The binder, a nanobody, covers a face of its target where a helix lies beside a β-strand, with a few loop residues at the margins. Much of this face is nonpolar, but it also offers a histidine, basic side chains and exposed backbone. The target is ribosome maturation factor RimP from Treponema, a protein that helps assemble the small ribosomal subunit; the chain used may be one domain of it. Nothing here has been tested at the bench: the structures are computed, and so is every judgement about binding.

Target, RimP: MEFILKKDIPYFSDCEPLVENSGFKLVDLNVFKRQDSWQVKAVIKGEKGVSVKDCASIHRILQARLEAILSSQDVVMEVSSPGINRVIKRSTELFAFKGEQAEIWDSAITEWRRGILKEVTEKNVTLTVNDTDIVIPYENIKKARCNL

Starting binder: QVQLVESGGGLVQAGDSLRLSCAASGRTFSRHAMGWFRQALGKEREFVAVISSNGSFLYYTDSVKGRFTISRDNAKNTVYLQMNSLKPEDTAVYYCARGKGDIFDSYDGLGDVDYWGQGTQVTVSS

Computed backbone of the complex, before any changes:
């Protein structure tokens, strides 16, 4: 799992409030240029899942914002849910799974910890395992799985 | 009147790939969103993937994300579904669908459809 701050993900701070104001969480955002078109992959999460209508609504809002920021109308966007048994790629994704079950490979004990993701900060997470809260710093998180 | 004709279905083993194609008749293909839906035996037809008319919006159901890719070629009036890492759970009749507008934005996608193809069977054995 890569450690990264939300502020260091390109355009994340521009997009996250729009997604949250629509009642969803922005799990991840990738914006990159390929030849002469911008490619955008947005992962969103809702409490009761994400419908086609929800994705279309988020697409319209993000498309308009990113076209303005990038000064381009050549933007191809994929909007999707996180996927079942998601392998977490970047630490910022964990914020969207607060309160849900997670699996974390903890290098301090060389073992998987499985429990409820109680708290997520910029430095660590708190995982509740069998009613015991365990604080795991990001440098000890080798792998994480969410949306189980 | 628009006709949608699917092809590329068949019997494969788990882990295999298939590519579905859907040829659309008519002169307005490039103005319409296109989608793939599927129906397994004894289940309701469900959304799989959609693509907007100009290709700027793509969306996939959770169970196929990362494995399936929708694309379109407006010059050939054709929409495609590349299906990789197939699982027995993907066994279904796959339907091509044309949207009423340039994007699918109803709750389940079904309310957006104005024309259906006849379907192509995909069977994935374990």
């Amino acid at each position: 799992m890569e450690f990264i701050l939300k502020k260091d993900i390109p355009y994340f701070s521009d997009c996250e409030p729009l997604v949250e104001n629509s009642g969803f969480k922005l799990v991840d955002l990738n914006v990159f240029k390929r030849q002469d078109s911008w490619q955008v992959k947005a992962v969103i999460k809702g409490e009761k899942g994400v419908s086609v209508k929800d994705c279309a609504s988020i697409h319209r809002i993000l498309q308009a914002r990113l076209e303005a920021i990038l000064s381009s109308q050549d933007v191809v966007m994929e909007v999707s849910s996180p996927g079942i048994n998601r392998v977490i790629k970047r630490s910022t994704e964990l914020f969207a799974f607060k309160g849900e079950q997670a699996e974390i490979w903890d290098s301090a004990i060389t073992e998987w910890r499985r429990g409820i993701l109680k708290e997520v900060t910029e430095k660590n997470v708190t995982l509740t395992v069998n009613d015991t809260d365990i604080v795991i710093p990001y440098e000890n998180i080798k792998k994480a799985r969410c949306n189980l | 009147q628009v006709q949608l004709v699917e092809s590329g279905g068949g019997l494969v083993q788990a882990g295999d790939s298939l590519r579905l194609s859907c040829a659309a008749s008519g002169r307005t293909f490039s103005r319409h969103a296109m989608g793939w839906f599927r129906q397994a035996l004894g289940k309701e037809r469900e959304f799989v993937a959609v693509i907007s008319s100009n290709g700027s919006f793509l969306y996939y159901t959770d169970s196929v994300k990362g494995r399936f890719t929708i694309s379109r070629d407006n010059a050939k009036n054709t929409v495609y579904l590349q299906m990789n890492s197939l699982k027995p759970e993907d066994t279904a009749v796959y339907y091509c669908a044309r949207g009423k507008g340039d994007i699918f934005d109803s709750y389940d996608g079904l309310g957006d459809v104005d024309y259906w193809g006849q379907g192509t069977q995909v069977t994935v054995s374990s």

Binder numbering runs sequentially along the chain shown, not by an antibody scheme.

In the starting model, the second binding loop (CDR2) does much of the work. Binder Phe57 packs against target Cys55, Ala56, His59 and Val79, while binder Tyr59 covers Val52, Cys55, Val79 and Ser80. The backbones of binder Ser56 and Leu58 pair with the target strand at Met77, and Leu58 also pairs with Val79. In the third loop (CDR3), binder Asp105 forms a salt bridge with target Arg60, and the backbones of Ser106 and Tyr107 bond to those of Lys53 and Val52. Framework residues contribute too: Phe47 packs on Val52, Tyr60 on Glu78, and Asp62 and Lys65 bond to the loop around Ser81.

## Asp105→Tyr

Binding to the target under Asp105→Tyr is predicted to be greatly impaired, so aspartate stays. In the working design, this CDR3 residue pairs its negative charge with the positive charge of target Arg60. Tyrosine is neutral and cannot replace that salt bridge, which probably accounts for at least part of the loss. The model does not place the mutant reliably, so no new contacts can be read for the ring.

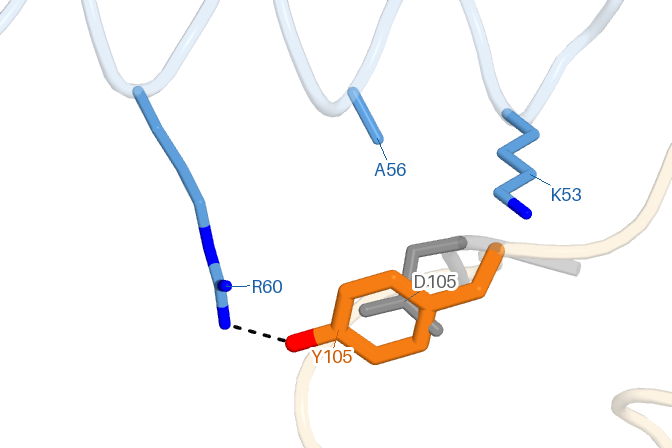
Asp105→Tyr in close-up, with the old side chain gray, the new one orange, and target residues Lys53, Ala56 and Arg60 blue. Here and below, any dashes link polar atoms that lie close in one sampled model; only those that persist from model to model count as bonds in the text.

## Ser106→Met

The Ser106→Met mutant is set against the working design, and its predicted binding to the target is found to be inferior. Serine is kept. Its listed contact is a backbone-to-backbone hydrogen bond with target Lys53, and its side chain has no listed role. Methionine is much larger, so a shortage of room is a plausible cause, but the mutant's position is too uncertain to confirm it.

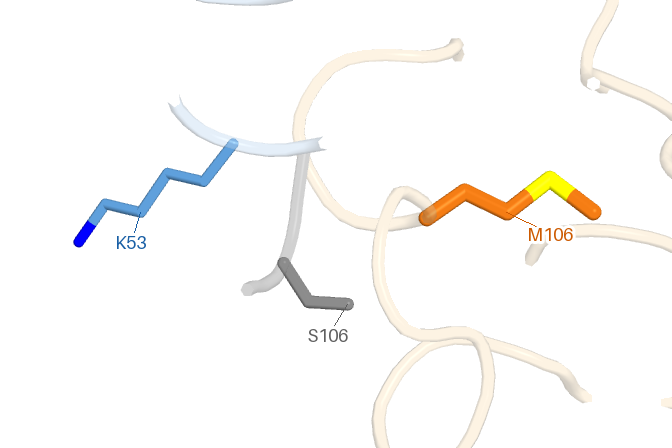
Ser106→Met laid onto the earlier design's pose, with target residue Lys53.

## Leu58→Arg

Leu58→Arg may render the binder about as potent at binding the target as the working design, according to the prediction. The replacement is not carried forward. Binder residue 58 sits in CDR2 and holds target Met77 and Val79 through its backbone, and both bonds survive in the mutant. The leucine side chain has no listed contact here, which may be why exchanging it costs little. The neighboring Ser56 does lose its backbone bond to target His59, without a clear predicted penalty.

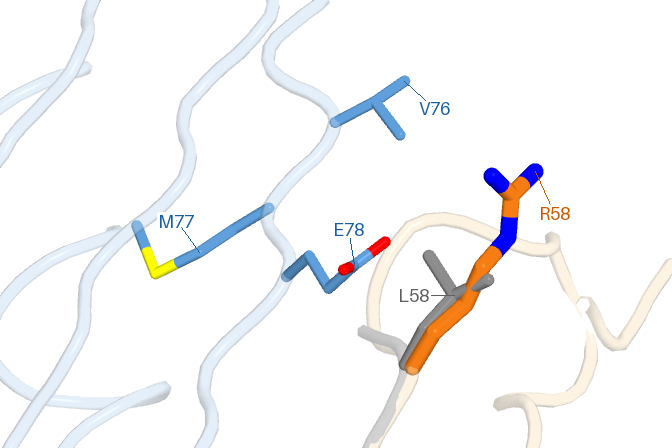
Leu58→Arg in close-up, with target residues Val76, Met77 and Glu78.

## Leu58→Tyr

The Leu58→Tyr mutant shows essentially unchanged predicted binding to the target, and leucine remains in the working design. The backbone bonds to target Met77 and Val79 persist, and the new ring packs on target Glu78. Elsewhere, binder Asp62 gains a hydrogen bond to target Asn147, while Ser56 loses its bond to His59 and Phe57 its packing on Ala56. These gains and losses may roughly cancel.

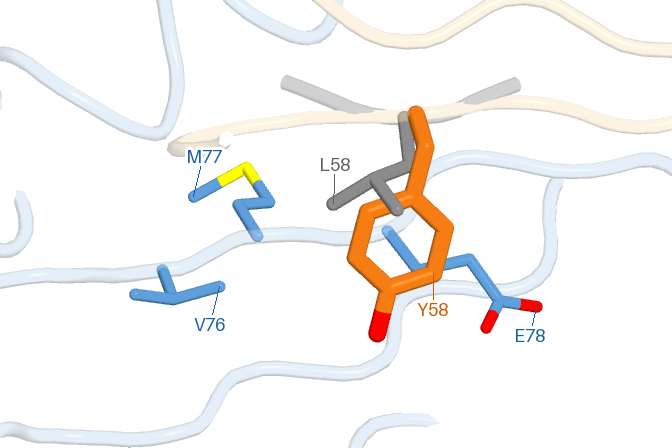
Leu58→Tyr in close-up, with target residues Val76, Met77 and Glu78.

## Tyr59→Arg

Where Tyr59→Arg is made, this binder's predicted affinity slips, and by a large margin. Tyrosine stays. In the working design its side chain packs on target Val52, Cys55, Val79 and Ser80, and bonds to the backbone of Val50. Arginine brings a positive charge to these largely nonpolar neighbors, a likely mismatch. No dependable placement emerges for the mutant, so its actual contacts remain unknown.

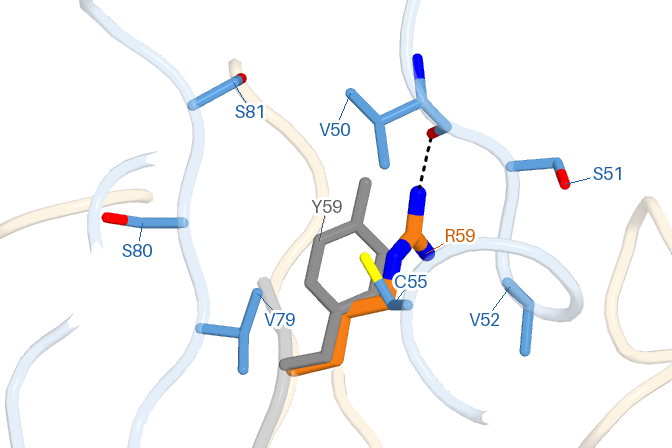
Tyr59→Arg in close-up, with target residues Val50, Ser51, Val52, Cys55, Val79, Ser80 and Ser81.

## Leu58→Gly

Binding to the target under Leu58→Gly is predicted to be impaired, and leucine is retained. This is the position where arginine and tyrosine both leave the prediction about level. Glycine differs from all three in having no side chain, and it makes the backbone more flexible. That flexibility may weaken the strand pairing with target Met77 and Val79, though the model is not sure enough of the mutant's pose to show whether those bonds are lost.

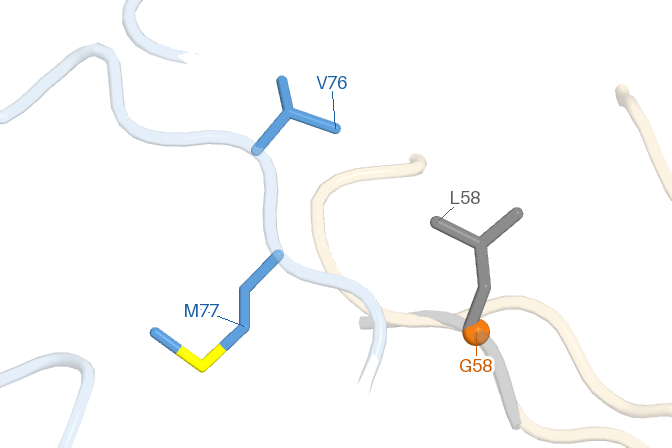
Leu58→Gly in close-up, with target residues Val76 and Met77.

## Gly109→Trp

The Gly109→Trp mutant is set against the working design, and its predicted binding to the target is found to be far inferior. Glycine stays. This CDR3 residue lies near target Val52 but makes only marginal contact with it. Tryptophan is the largest side chain available, and the space beside Val52 may simply not hold it. The mutant's pose is unreliable, so the clash is an inference rather than something seen.

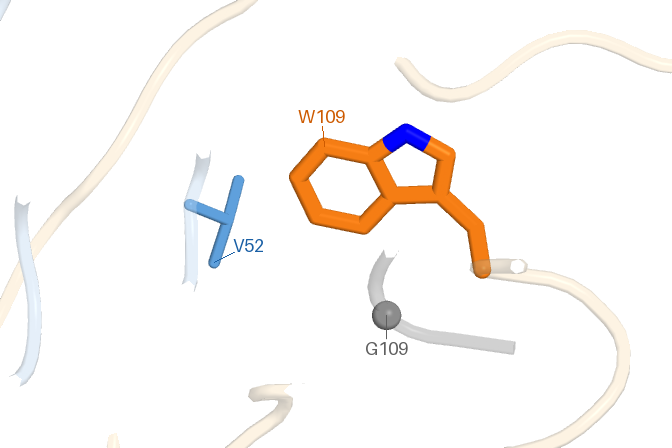
Gly109→Trp in close-up, with target residue Val52.

## Phe57→Gln

Phe57→Gln may render the binder less potent at binding the target than the working design, by a plain margin in the prediction. Phenylalanine is kept. Its ring packs on target Cys55, Ala56, His59 and Val79; glutamine keeps only the packing on His59. A polar amide is probably a poor substitute for an aromatic ring among mostly nonpolar neighbors.

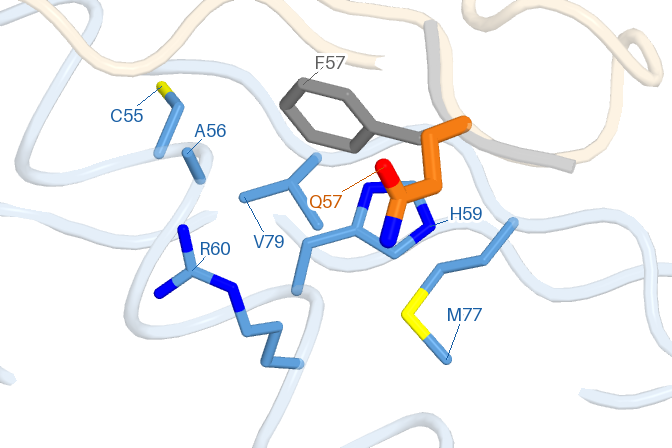
Phe57→Gln in close-up, with target residues Cys55, Ala56, His59, Arg60, Met77 and Val79.

## Ser56→Gly

The Ser56→Gly mutant shows about the same predicted binding to the target, and serine remains. Residue 56 opens the stretch of CDR2 that runs along the target strand. Its backbone bonds to target His59 and to the backbone of Met77, and glycine preserves both. The serine side chain has no listed contact, so its removal plausibly costs little.

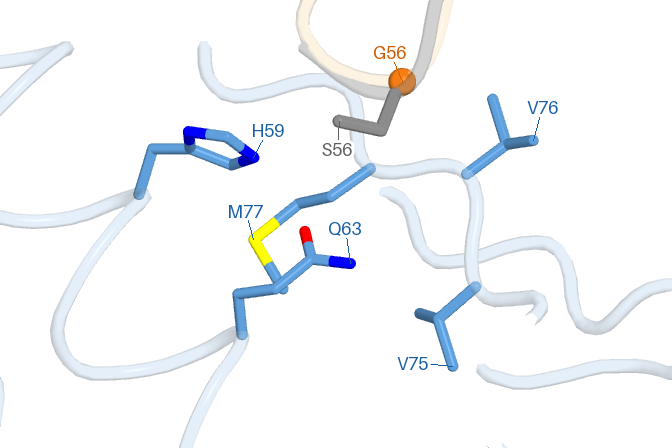
Ser56→Gly in close-up, with target residues His59, Gln63, Val75, Val76 and Met77.

## Ser106→Asp

Where Ser106→Asp is made, this binder's predicted affinity slips heavily. Serine stays. The working design uses this residue's backbone to bond to the backbone of target Lys53. An acid near a lysine might look attractive, yet the prediction gives it no credit. Aspartate, like methionine, is bulkier than serine, so limited room could again be involved. With no trustworthy pose, the contacts cannot settle the matter.

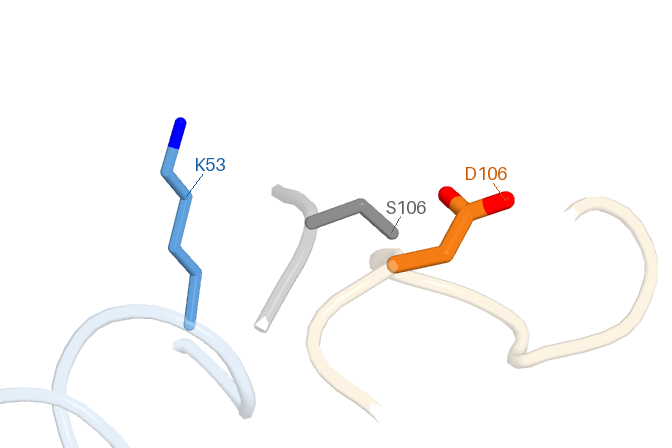
Ser106→Asp in close-up, with target residue Lys53.

## Ser56→Thr

Binding to the target under Ser56→Thr is predicted to be greatly improved, and threonine enters the working design. The backbone bonds to target His59 and Met77 are retained, and the threonine side chain adds a hydrogen bond of its own to His59. Next door, binder Leu58 now packs on target Val76 and Glu78. The additional polar contact and the added packing may both contribute; the model does not separate them.

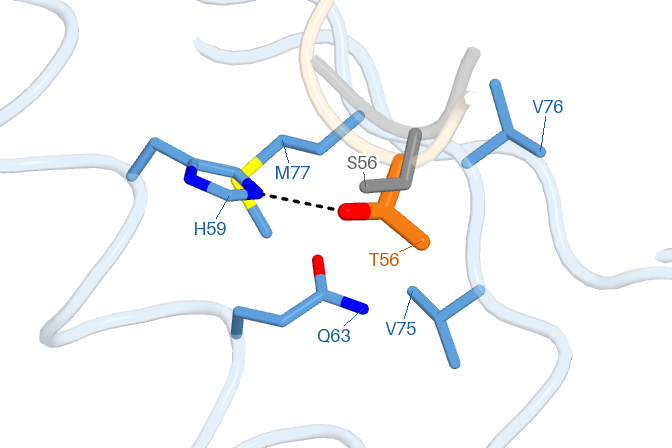
Ser56→Thr in close-up, with target residues His59, Gln63, Val75, Val76 and Met77.

## Asp105→Glu

The Asp105→Glu mutant is set against the working design, now carrying Thr56, and its predicted binding to the target is found to be inferior. Aspartate stays. Glutamate keeps the negative charge and the salt bridge with target Arg60, so charge alone is not enough. It is longer than aspartate, and that may shift the fit: Thr56 loses its side-chain bond to His59, and Leu58 its packing on Val76.

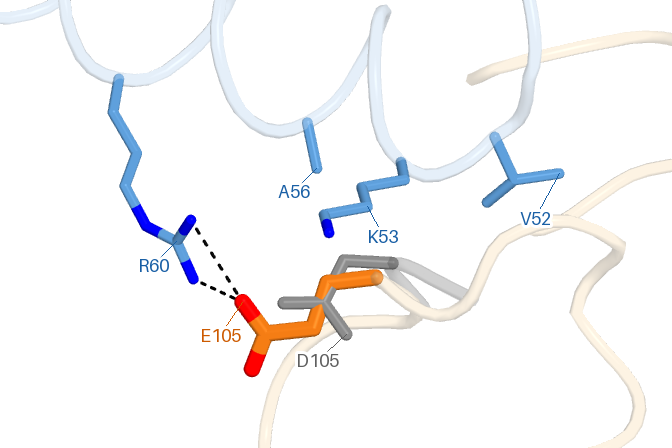
Asp105→Glu in close-up, with target residues Val52, Lys53, Ala56 and Arg60.

## Tyr59→Leu

Tyr59→Leu may render the binder more potent at binding the target than the working design, with a plain predicted gain. Leucine is carried forward alongside Thr56. Just before this replacement, the tyrosine packs on target Val52, Cys55 and Ser80; leucine keeps Val52 and Cys55 but gives up Ser80. The side-chain bond from Thr56 to His59 also disappears. A compact nonpolar side chain suits Val52 and Cys55, but the contact list shows only losses and does not explain the gain.

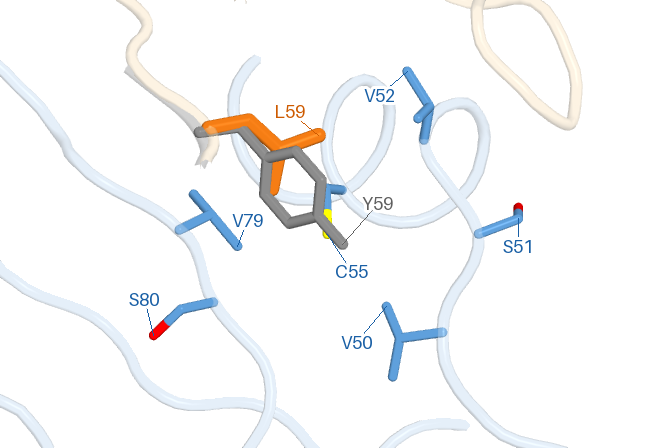
Tyr59→Leu in close-up, with target residues Val50, Ser51, Val52, Cys55, Val79 and Ser80.

## Phe57→Pro

The Phe57→Pro mutant shows greatly reduced predicted binding to the target, and phenylalanine stays. The ring still packs on target Cys55, Ala56, His59 and Val79 in the working design. Proline is smaller, has no aromatic ring and stiffens the backbone, so it probably cannot fill the same role. The model offers no dependable pose from which to judge what remains.

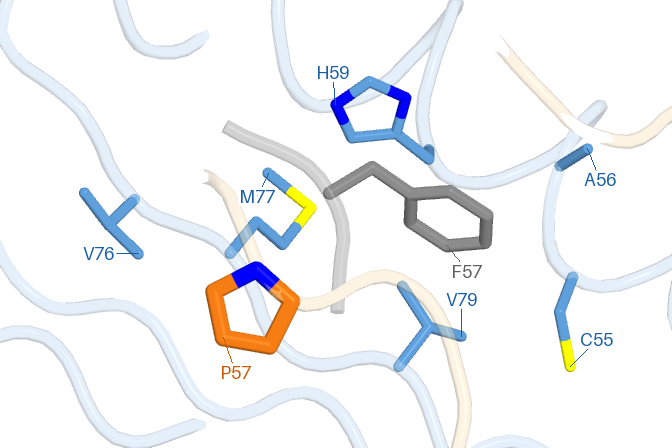
Phe57→Pro laid onto the earlier design's pose, with target residues Cys55, Ala56, His59, Val76, Met77 and Val79.

## Thr56→Val

Where Thr56→Val is made, this binder's predicted affinity slips by a large margin, so threonine is kept. Valine is close to threonine in size but lacks the hydroxyl. It packs on target Val75 and keeps the backbone pairing with Met77, yet the backbone bond to His59 is gone. A nonpolar side chain may suit this place beside the histidine poorly. Losing that one bond does not fully explain so large a drop.

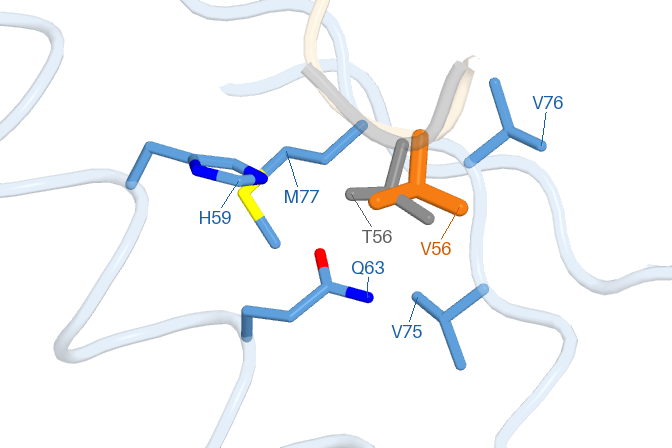
Thr56→Val in close-up, with target residues His59, Gln63, Val75, Val76 and Met77.

## Ile103→Pro

Binding to the target under Ile103→Pro is predicted to be severely impaired, and isoleucine remains. This CDR3 residue comes near target Ala56, His59 and Arg60 but has only slight contact with them. Lost packing therefore seems an incomplete explanation. Proline restricts the backbone and may disturb the loop's shape, though the mutant's uncertain pose cannot show it.

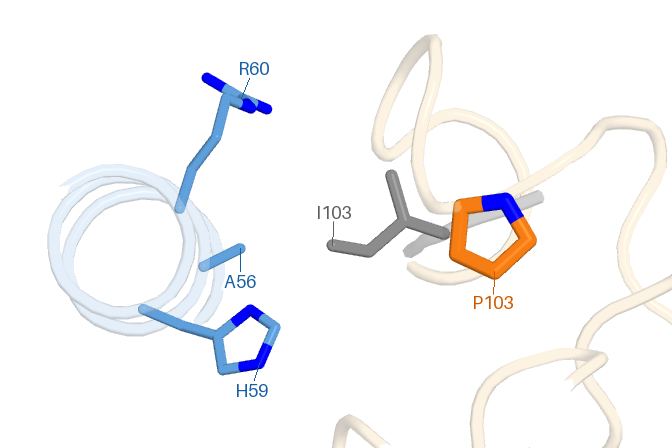
Ile103→Pro in close-up, with target residues Ala56, His59 and Arg60.

## Leu59→Gly

The Leu59→Gly mutant is set against the working design, and its predicted binding to the target is found to be far inferior. Leucine stays. Its side chain packs on target Val52 and Cys55, and glycine has nothing to offer in its place. The loss of that nonpolar contact is a likely contributor, although the mutant has no reliable pose.

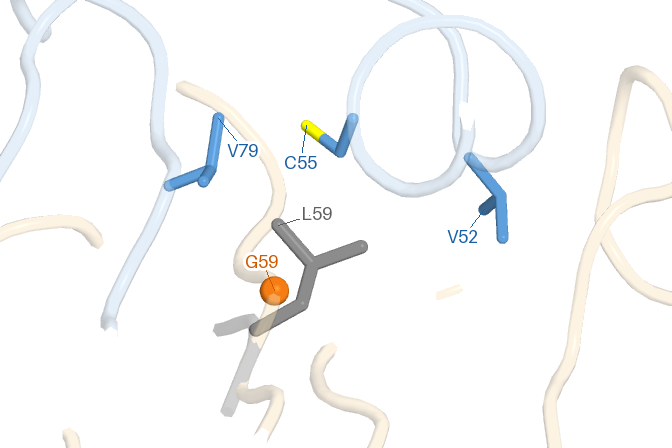
Leu59→Gly in close-up, with target residues Val52, Cys55 and Val79.

## What this target wants from a binder

The best design overall is the one carrying Ser56→Thr and Tyr59→Leu, predicted to bind far better than the starting binder.

Final binder: QVQLVESGGGLVQAGDSLRLSCAASGRTFSRHAMGWFRQALGKEREFVAVISSNGTFLLYTDSVKGRFTISRDNAKNTVYLQMNSLKPEDTAVYYCARGKGDIFDSYDGLGDVDYWGQGTQVTVSS

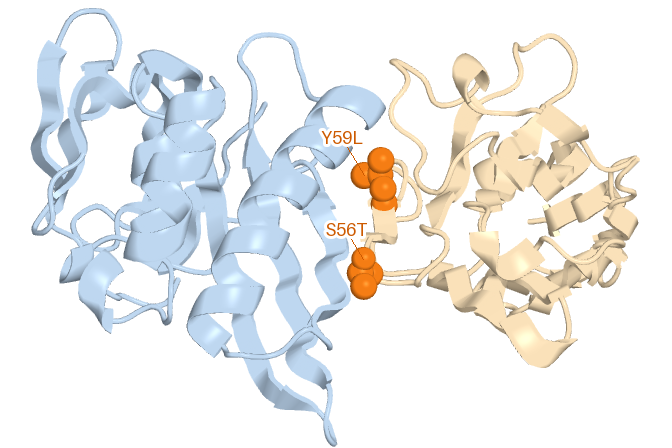
The whole final complex, with the target pale blue, the binder pale orange, and the side chains that differ from the start shown as orange spheres.

The predictions favor a CDR2 that lies along the target strand and fills the nonpolar ground beside it. At binder position 57, keep the aromatic ring of phenylalanine against Cys55, Ala56, His59 and Val79; glutamine and proline both fare worse. At 59, choose an uncharged side chain with enough bulk to cover Val52 and Cys55. Leucine is favored over tyrosine, while arginine and glycine do badly.

Position 56 favors threonine near His59. Serine and glycine are about level with each other, and valine is strongly disfavored. Threonine's side-chain bond to His59 is absent from the final model, so it cannot be the whole explanation. Position 58 works mainly through its backbone: arginine and tyrosine are tolerated in the starting design, but glycine is not favored.

In CDR3, keep aspartate at 105 for Arg60. Tyrosine loses the charge, and glutamate keeps the salt bridge yet still ranks lower, so length seems to matter as well. Keep serine at 106, where both larger replacements are disfavored, and avoid tryptophan at 109 and proline at 103. The framework contacts to Val52, Glu78 and the Ser80–Ser81 stretch persist in the final model, but no replacement tests them, so their importance remains open.